Q: An aspartate lies among the isoleucines and leucines of this site, on a bacterial SnoaL-like domain-containing protein. The binder is an 85-residue helical minibinder.

Target sequence: MLKELTERYIKVFGEKDLNSVSLLFDDDFVLEDPIVKRVEGKSKSLEIVKNIFNSCDKLSFSAKNIYMEDDITIIEFVLVLDKQRLEGVDIIKWENEKMKELRAYLDIPKG

Starting binder: MSQMEKNARRLLKAIRESEDDSAALQGLLWMAFLAYREARRSGVSREEEELIRRIREAARRGDKKEAERLAEELIEAVERRERRQ

Structure prediction before any mutation:
């Protein structure tokens, strides 16, 4: 169940399918990552996802591993945006089959 | 068109399309981050690196007009460097 939902998130994100990503976000969704820090709300978070999709011609998003514990799933991810490769971890909290929170951890160059 | 020029133009387009408030401009930080990473990878000028940093600061402050002006300057700086090559 949550693994299938997590795999769907991976798929639709990799396809740059903003509408399908939107259907997975709870109205009160919160995004945390080291780049935007903390963004509260589905609409603001989708704006960030839209800008990620618009930042590249080709996007690839894949999981090295998916872990599950109770209402949490964890993606060990590889994100490729054109020639740029990013690796990290997404920790996703689920409620009522919607994403309530995503906390991303990835390496950021100092500066 | 180089990747750096593509990133700069995408950033300008996104700034122009954003609402003029700090929350909307927060959405630009991923694009600015990716432009910074490309700048580091491709060895751009110090002027270009500084412009990207200033765009990030303007976006954090919600200063759309300054972010737009700086992104226009960034495109010009990228084009000047690439013409010399």

How do they meet?

A: Every structure and binding effect here is a computed estimate, untested by experiment. The binder's second helix lays Trp30 against that aspartate, target Asp33, and its greasy neighbours, while the first helix meets target Asp57 and Asp82. Substitutions are always in the binder, and each mutant is compared with the template, the best design so far.

Q: Gln3, in the first helix, hydrogen-bonds to target Asp82. Arg41, in the second, sits near the like charge of target Lys83. Would ordering p.Gln3Ile+p.Arg41Lys give me a better binder?

A: No, a worse one is predicted. Ile3 holds no lasting contact, and Lys41 only grazes target Lys83. Losing the polar side chain at position 3 may matter, but the substitutions cannot be separated.

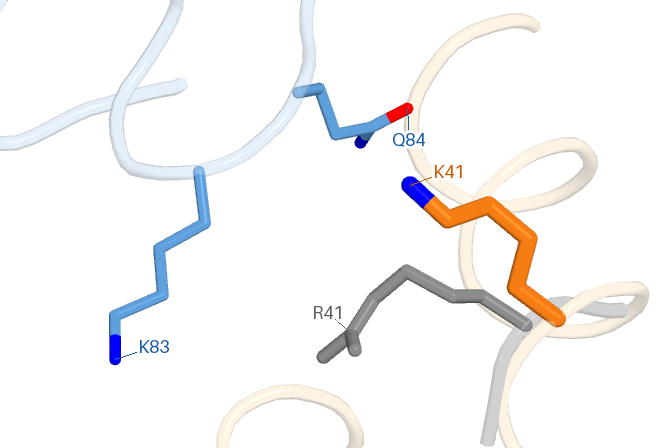
p.Arg41Lys near target Lys83 and Gln84, with the old side chain gray, the new one orange and target residues blue. In every panel, a dashed line is a polar contact in that particular model; only those that persist from model to model count as bonds in the text.

Q: Does p.Gln3Glu+p.Arg46Lys leave the target bound more firmly? Gln3 has its bond to target Asp82, while Arg46, in the third helix, has no steady partner.

A: No, about as firmly, in the prediction. Glu3 brings a like charge near target Asp82 but rests against target Lys83, which may compensate. Lys46 makes no steady contact.

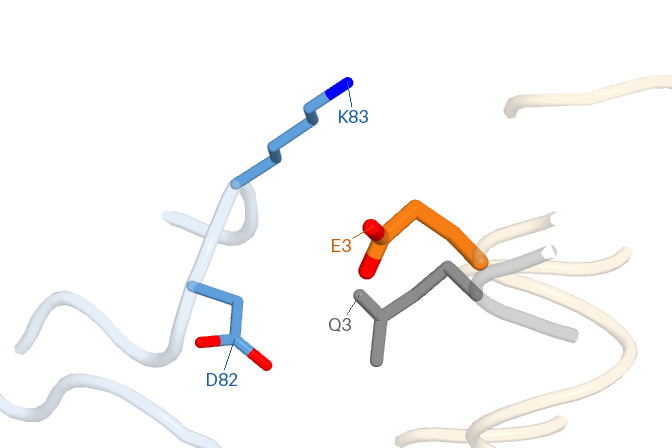
p.Gln3Glu beside target Asp82 and Lys83.

Q: Phe33, in the second helix, covers target Ile35, Leu86, Ile108 and Pro109. What's p.Phe33Tyr likely to do to binding?

A: Likely nothing. Tyr33 keeps these contacts except target Leu86, so the shared aromatic ring probably does the work.

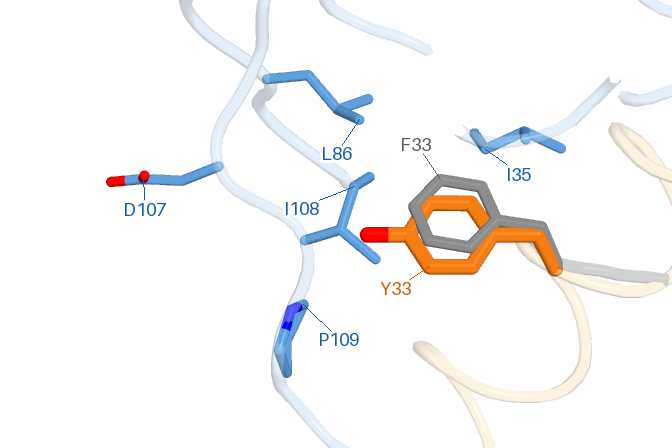
p.Phe33Tyr among target Ile35, Leu86, Ile108 and Pro109.

Q: Glu49, in the third helix, has no steady target contact. Does p.Glu49Leu strengthen, weaken or preserve binding?

A: It strengthens it, by this estimate, and becomes the template. Leu49 has no target partner either, though binder Arg37 now also packs against target Gln84. Leucine may steady the helical bundle, but the contacts leave the gain largely unexplained.

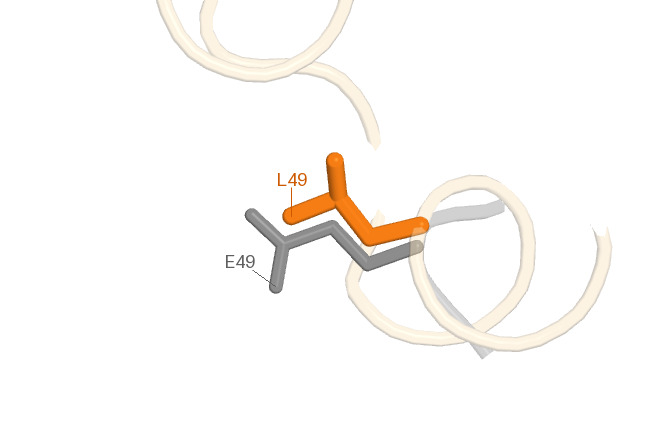
p.Glu49Leu, with no target residue close enough to draw.

Q: Trp30 hydrogen-bonds to target Asp33 and nestles among target Ile35, Ile48, Ile52, Leu86 and Leu106. Arg37 bonds to target Gln84 and the Arg85 backbone, and Arg41 brushes target Lys83 and Gln84. Has the p.Trp30Asp+p.Arg37Lys+p.Arg41His version improved binding?

A: No, predicted binding has declined sharply, and the binder cannot be placed reliably. A carboxylate in a greasy pocket beside another aspartate is the likeliest cause, though it is not isolated.

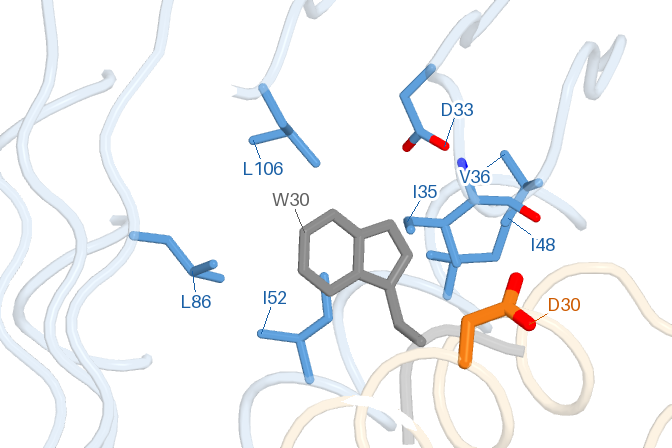
p.Trp30Asp overlaid on the template's pose, among target Asp33, Ile35, Ile52, Leu86 and Leu106.

Q: Glu38, in the second helix, just grazes target Gln84. Would p.Glu38Arg give me a better binder?

A: No, a far worse one is predicted, with no trustworthy binding arrangement. So faint a contact cannot explain that. Perhaps another positive charge is unwelcome between binder Arg37 and Arg41, near target Arg85.

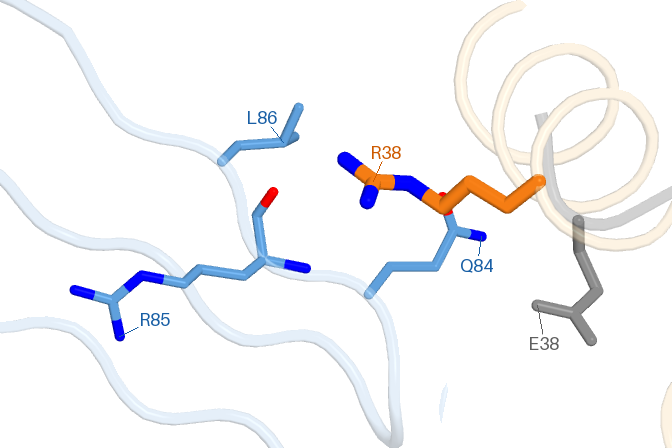
p.Glu38Arg overlaid on the template's pose, near target Gln84, Arg85 and Leu86.

Q: Leu29, in the same helix, leans on target Val36. Is the target held more firmly with p.Leu29Trp?

A: No, less firmly, as modelled. Trp29 meets target Ile35 instead, and binder Trp30 loses target Ile48. The bulky ring may nudge its neighbour out of position.

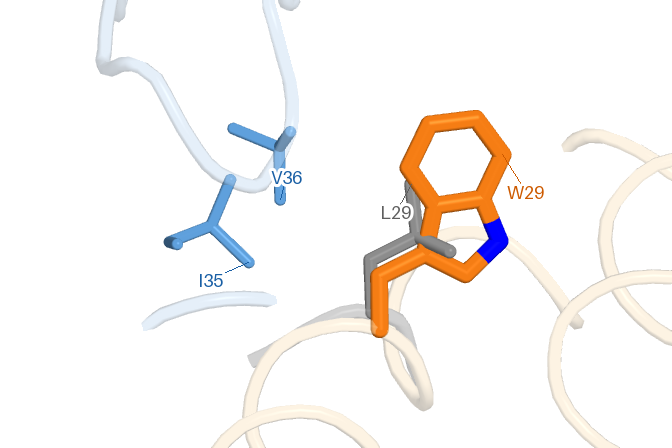
p.Leu29Trp beside target Ile35 and Val36.

Q: Phe33 rests on target Ile35, Leu86 and Ile108, while Arg37 bonds to target Gln84 and Arg85. What's p.Phe33Ile+p.Arg37Ile likely to do?

A: Likely diminish binding greatly. Ile33 loses target Leu86, and Ile37 touches target Gln84 and Pro109 without hydrogen bonds. Binder Tyr36 reaches target Gly111, but that apparently cannot offset losing both the ring and the polar bonds.

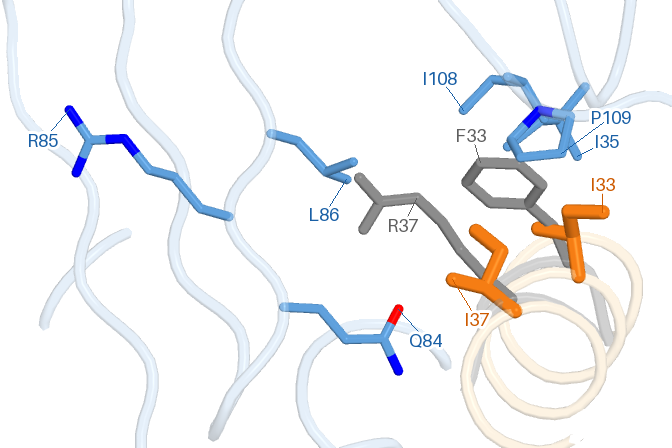
p.Phe33Ile+p.Arg37Ile with target Ile35, Gln84, Arg85, Leu86, Ile108 and Pro109.

Q: Trp30 fills its pocket, Met31 lies along target Asn51, Asn54 and Ser55, and Leu34 touches target Leu81, with a backbone bond to target Gln84. What is your estimate for p.Trp30Leu+p.Met31Thr+p.Leu34Phe?

A: It weakens binding severely, by this estimate, leaving no dependable placement. Leucine is smaller than tryptophan and cannot bond to target Asp33, although the other substitutions may share the blame.

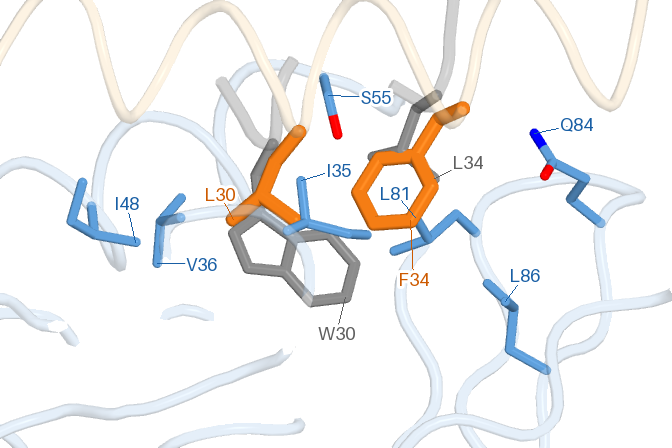
p.Trp30Leu and p.Leu34Phe near target Ile35, Ile48, Leu81, Gln84 and Leu86.

Q: Arg40, in the second helix, skims target Gly111, and Arg60, in the third, skims target Ile35. Does p.Arg40Pro+p.Arg60Asn improve binding?

A: No, predicted binding falls steeply. Neither new residue holds a contact. The lost contacts were faint, so proline distorting the main binding helix is the more plausible cause.

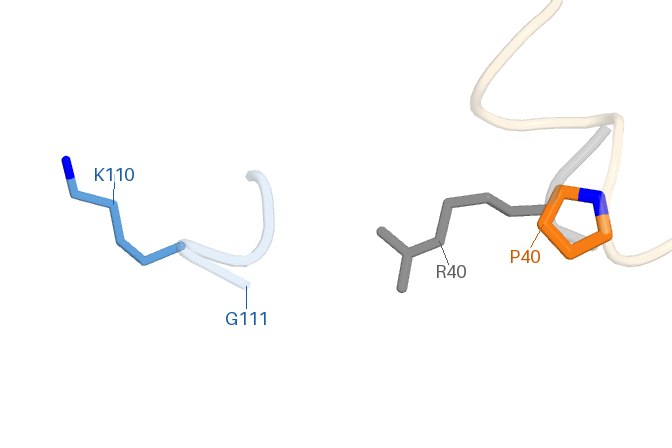
p.Arg40Pro near target Lys110 and Gly111.

Q: Arg41 lightly touches target Lys83 and Gln84. Would ordering p.Arg41Pro give me a better binder?

A: No, a much worse one, by prediction. Pro41 has no steady partner. Proline lacks the backbone NH that a helix needs, so the damage is probably structural.

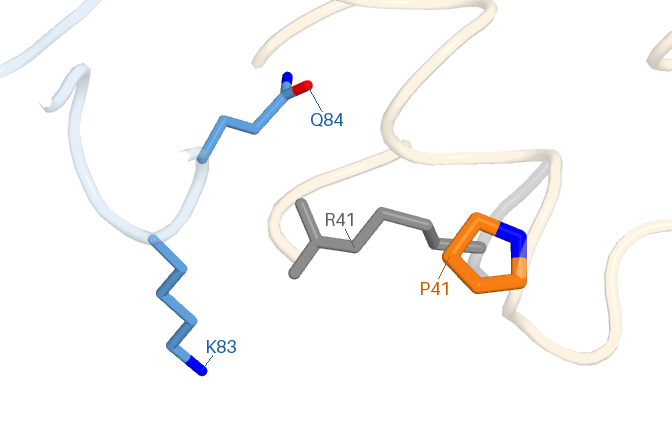
p.Arg41Pro near target Lys83 and Gln84.

Q: Asn7, in the first helix, grazes target Ser55. Gly27, in the second, bonds to target Asn51 through its backbone. Does p.Asn7His+p.Gly27Ser hold the target more firmly?

A: Yes, more firmly in the prediction, and both substitutions enter the template. Ser27 keeps the backbone bond, adds a side-chain bond to target Asn51, and packs against target Glu47 and Ile48. His7 only brushes target Ser55 and Gln84. Some contacts elsewhere come and go, and serine seems the likelier contributor, though it is not tested alone.

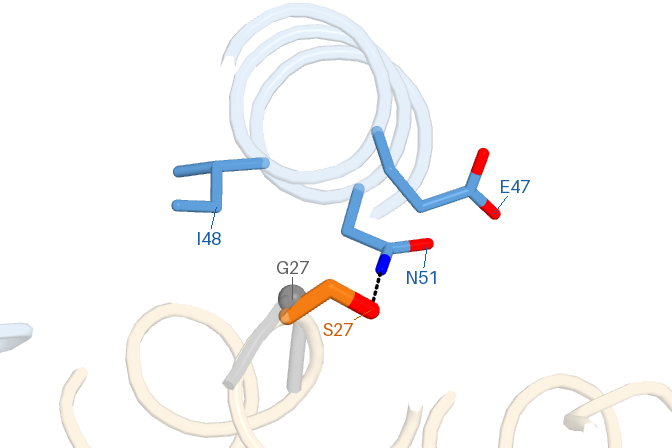
p.Gly27Ser with target Glu47, Ile48 and Asn51.

Q: Gln26 bonds to the backbone of target Val36, and Ser27 to target Asn51. What's p.Gln26Trp+p.Ser27Phe likely to do?

A: Likely diminish binding drastically, with no convincing complex emerging. Large rings replace polar side chains where the helix runs close to the target, so crowding and lost hydrogen bonds are both plausible.

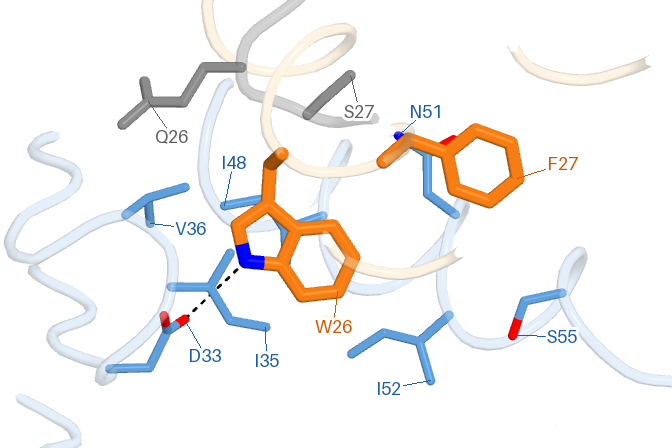
p.Gln26Trp+p.Ser27Phe near target Asp33, Val36, Ile48, Asn51 and Ile52.

Q: Glu38 grazes target Gln84, and Arg41 now rests on target Lys83. Does p.Glu38Asp+p.Arg41Ser strengthen, weaken or preserve binding?

A: It preserves it, by this estimate, and the template stays. Asp38 packs against target Gln84, Ser41 makes no steady contact, and binder Arg10 loses its salt bridge to target Asp82. This suggests that Arg41's side chain is dispensable, while position 38 tolerates a shorter acid.

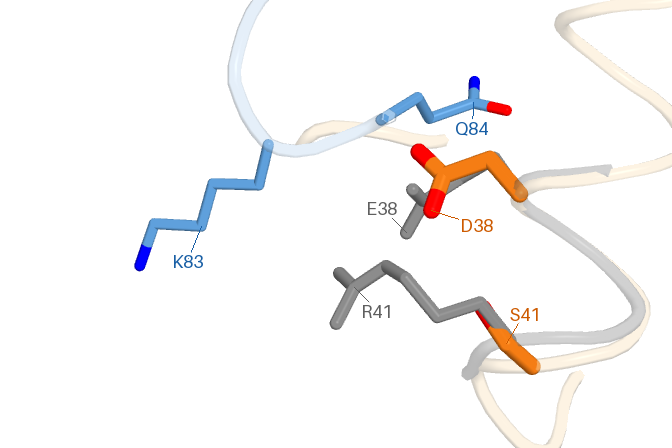
p.Glu38Asp+p.Arg41Ser near target Lys83 and Gln84.

Q: Glu19 is in a loop, Ser22 near the start of the second helix, and Ile75 in the fourth. None has a steady target contact. Has the p.Glu19Pro+p.Ser22Pro+p.Ile75Leu version improved binding?

A: Yes, predicted binding has improved, making this the template. The new residues also stay off the target. Binder Arg40 gains target Pro109 and a bond to the Lys110 backbone, while binder Trp30 regains target Ile48 and packs less against Asp33. Proline can stiffen a loop or a helix's first turn, which may help, but no substitution is isolated.

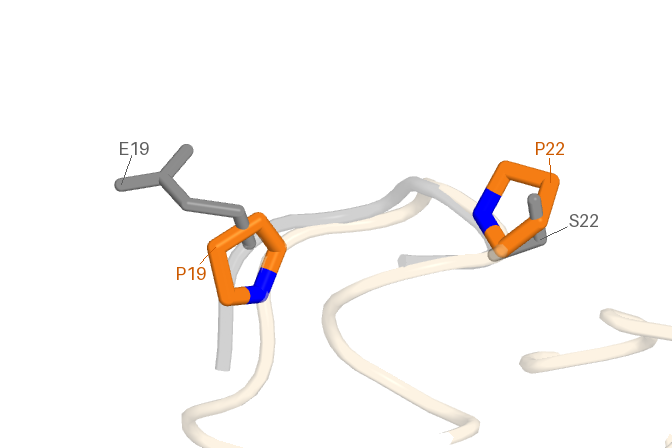
p.Glu19Pro and p.Ser22Pro, with no target residue close enough to draw.

Q: Gln3 now lies against target Asp82 and Lys83. Ser27 touches target Glu47 and bonds to target Asn51. Would p.Gln3Lys+p.Ser27Val give me a better binder?

A: No, a far worse one is predicted, even though Lys3 forms salt bridges with target Asp57 and Asp82. Val27 packs against target Lys44, Glu47 and Ile48 but lacks the side-chain bond to Asn51, and binder Arg40 and Arg53 let go of the target's tail. Branched valine may shift the helix, though lysine could contribute.

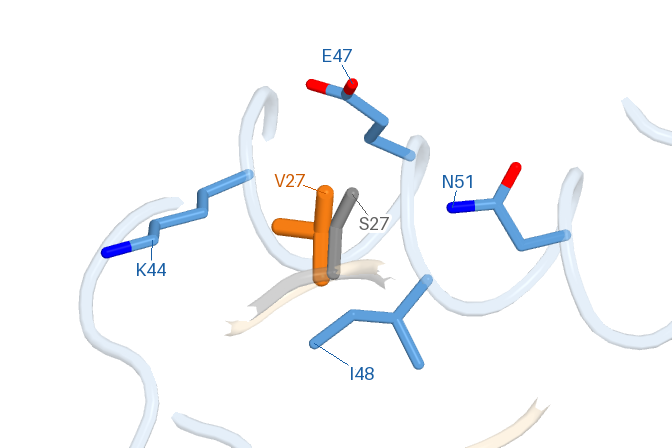
p.Ser27Val with target Lys44, Glu47, Ile48 and Asn51.

Q: Val44, in a loop, has no steady partner. Arg56, in the third helix, bonds to the backbone of target Gly111. Does p.Val44Lys+p.Arg56Met bind more firmly?

A: No, about as firmly, as computed, so the template stands. Neither new residue holds the target, and the second helix trades some contacts for others. The bond to target Gly111 seems expendable.

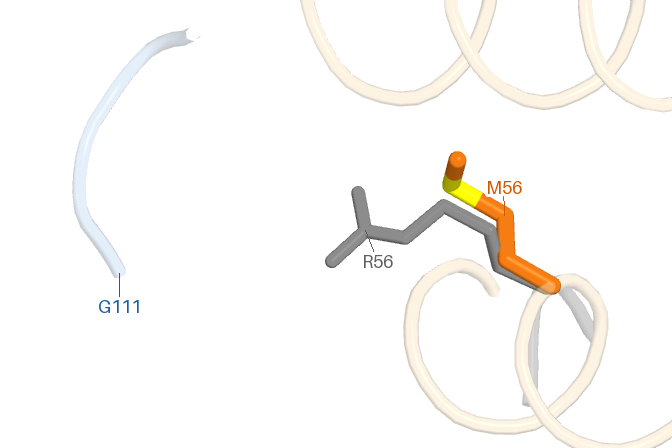
p.Arg56Met near target Gly111.

Q: Arg37 bonds to target Gln84 and the Arg85 backbone and lies on target Leu86, while Arg41 rests on target Lys83. What's p.Arg37Phe+p.Arg41Ser likely to do?

A: Likely diminish binding. Phe37 packs against target Gln84, Leu86 and Pro109 without hydrogen bonds, and Ser41 has no steady partner. Ser41 is tolerated alongside Asp38, so suspicion falls on losing Arg37.

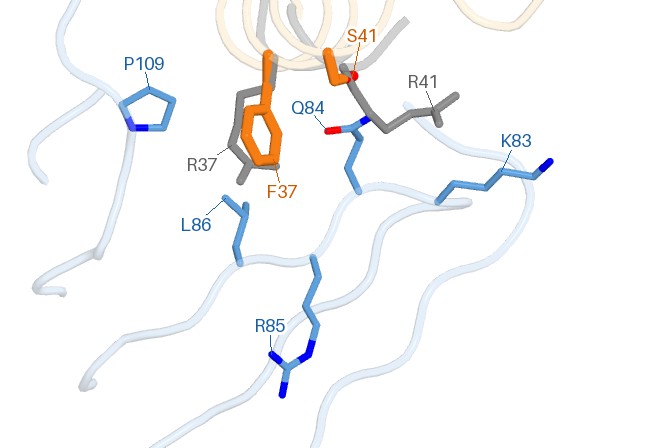
p.Arg37Phe+p.Arg41Ser with target Lys83, Gln84, Arg85, Leu86 and Pro109.

Q: Which design comes out best?

A: The one carrying p.Asn7His+p.Glu19Pro+p.Ser22Pro+p.Gly27Ser+p.Glu49Leu+p.Ile75Leu. It is predicted to bind far better than the start, with a confidently modelled interface.

Final binder: MSQMEKHARRLLKAIRESPDDPAALQSLLWMAFLAYREARRSGVSREELELIRRIREAARRGDKKEAERLAEELLEAVERRERRQ

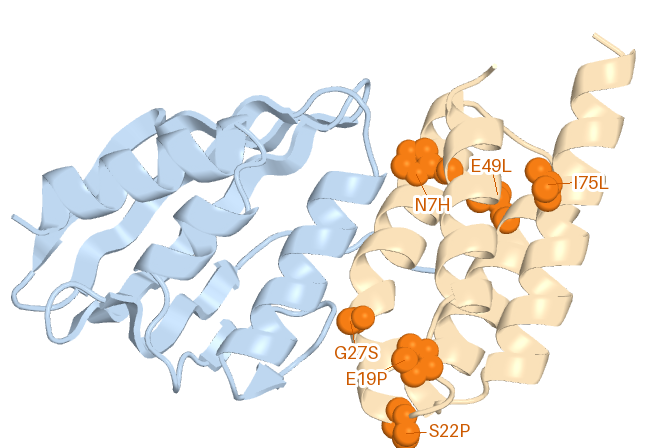
The final complex, target pale blue and binder pale orange, with side chains that differ from the start as orange spheres.

Q: What does this target want from a binder?

A: The predictions favor an intact second helix with tryptophan at 30, filling the hydrophobic pocket and bonding to target Asp33. They favor an aromatic ring at 33 over target Ile35 and Ile108, leucine at 29 against target Val36, small polar serine at 27 for target Asn51, and arginine at 37 for target Gln84 and the Arg85 backbone. Much of this rests on combined substitutions. Binder Gln26, Met31 and Leu34, and the Lys6 and Arg10 salt bridges to target Asp57, persist without individual tests.

Away from the interface, they favor leucine at 49 and, as a group, prolines at 19 and 22 with leucine at 75. They disfavor proline late in the binding helix, arginine at 38, extra bulk at 26, 27 or 29, and hydrophobic replacements for Arg37.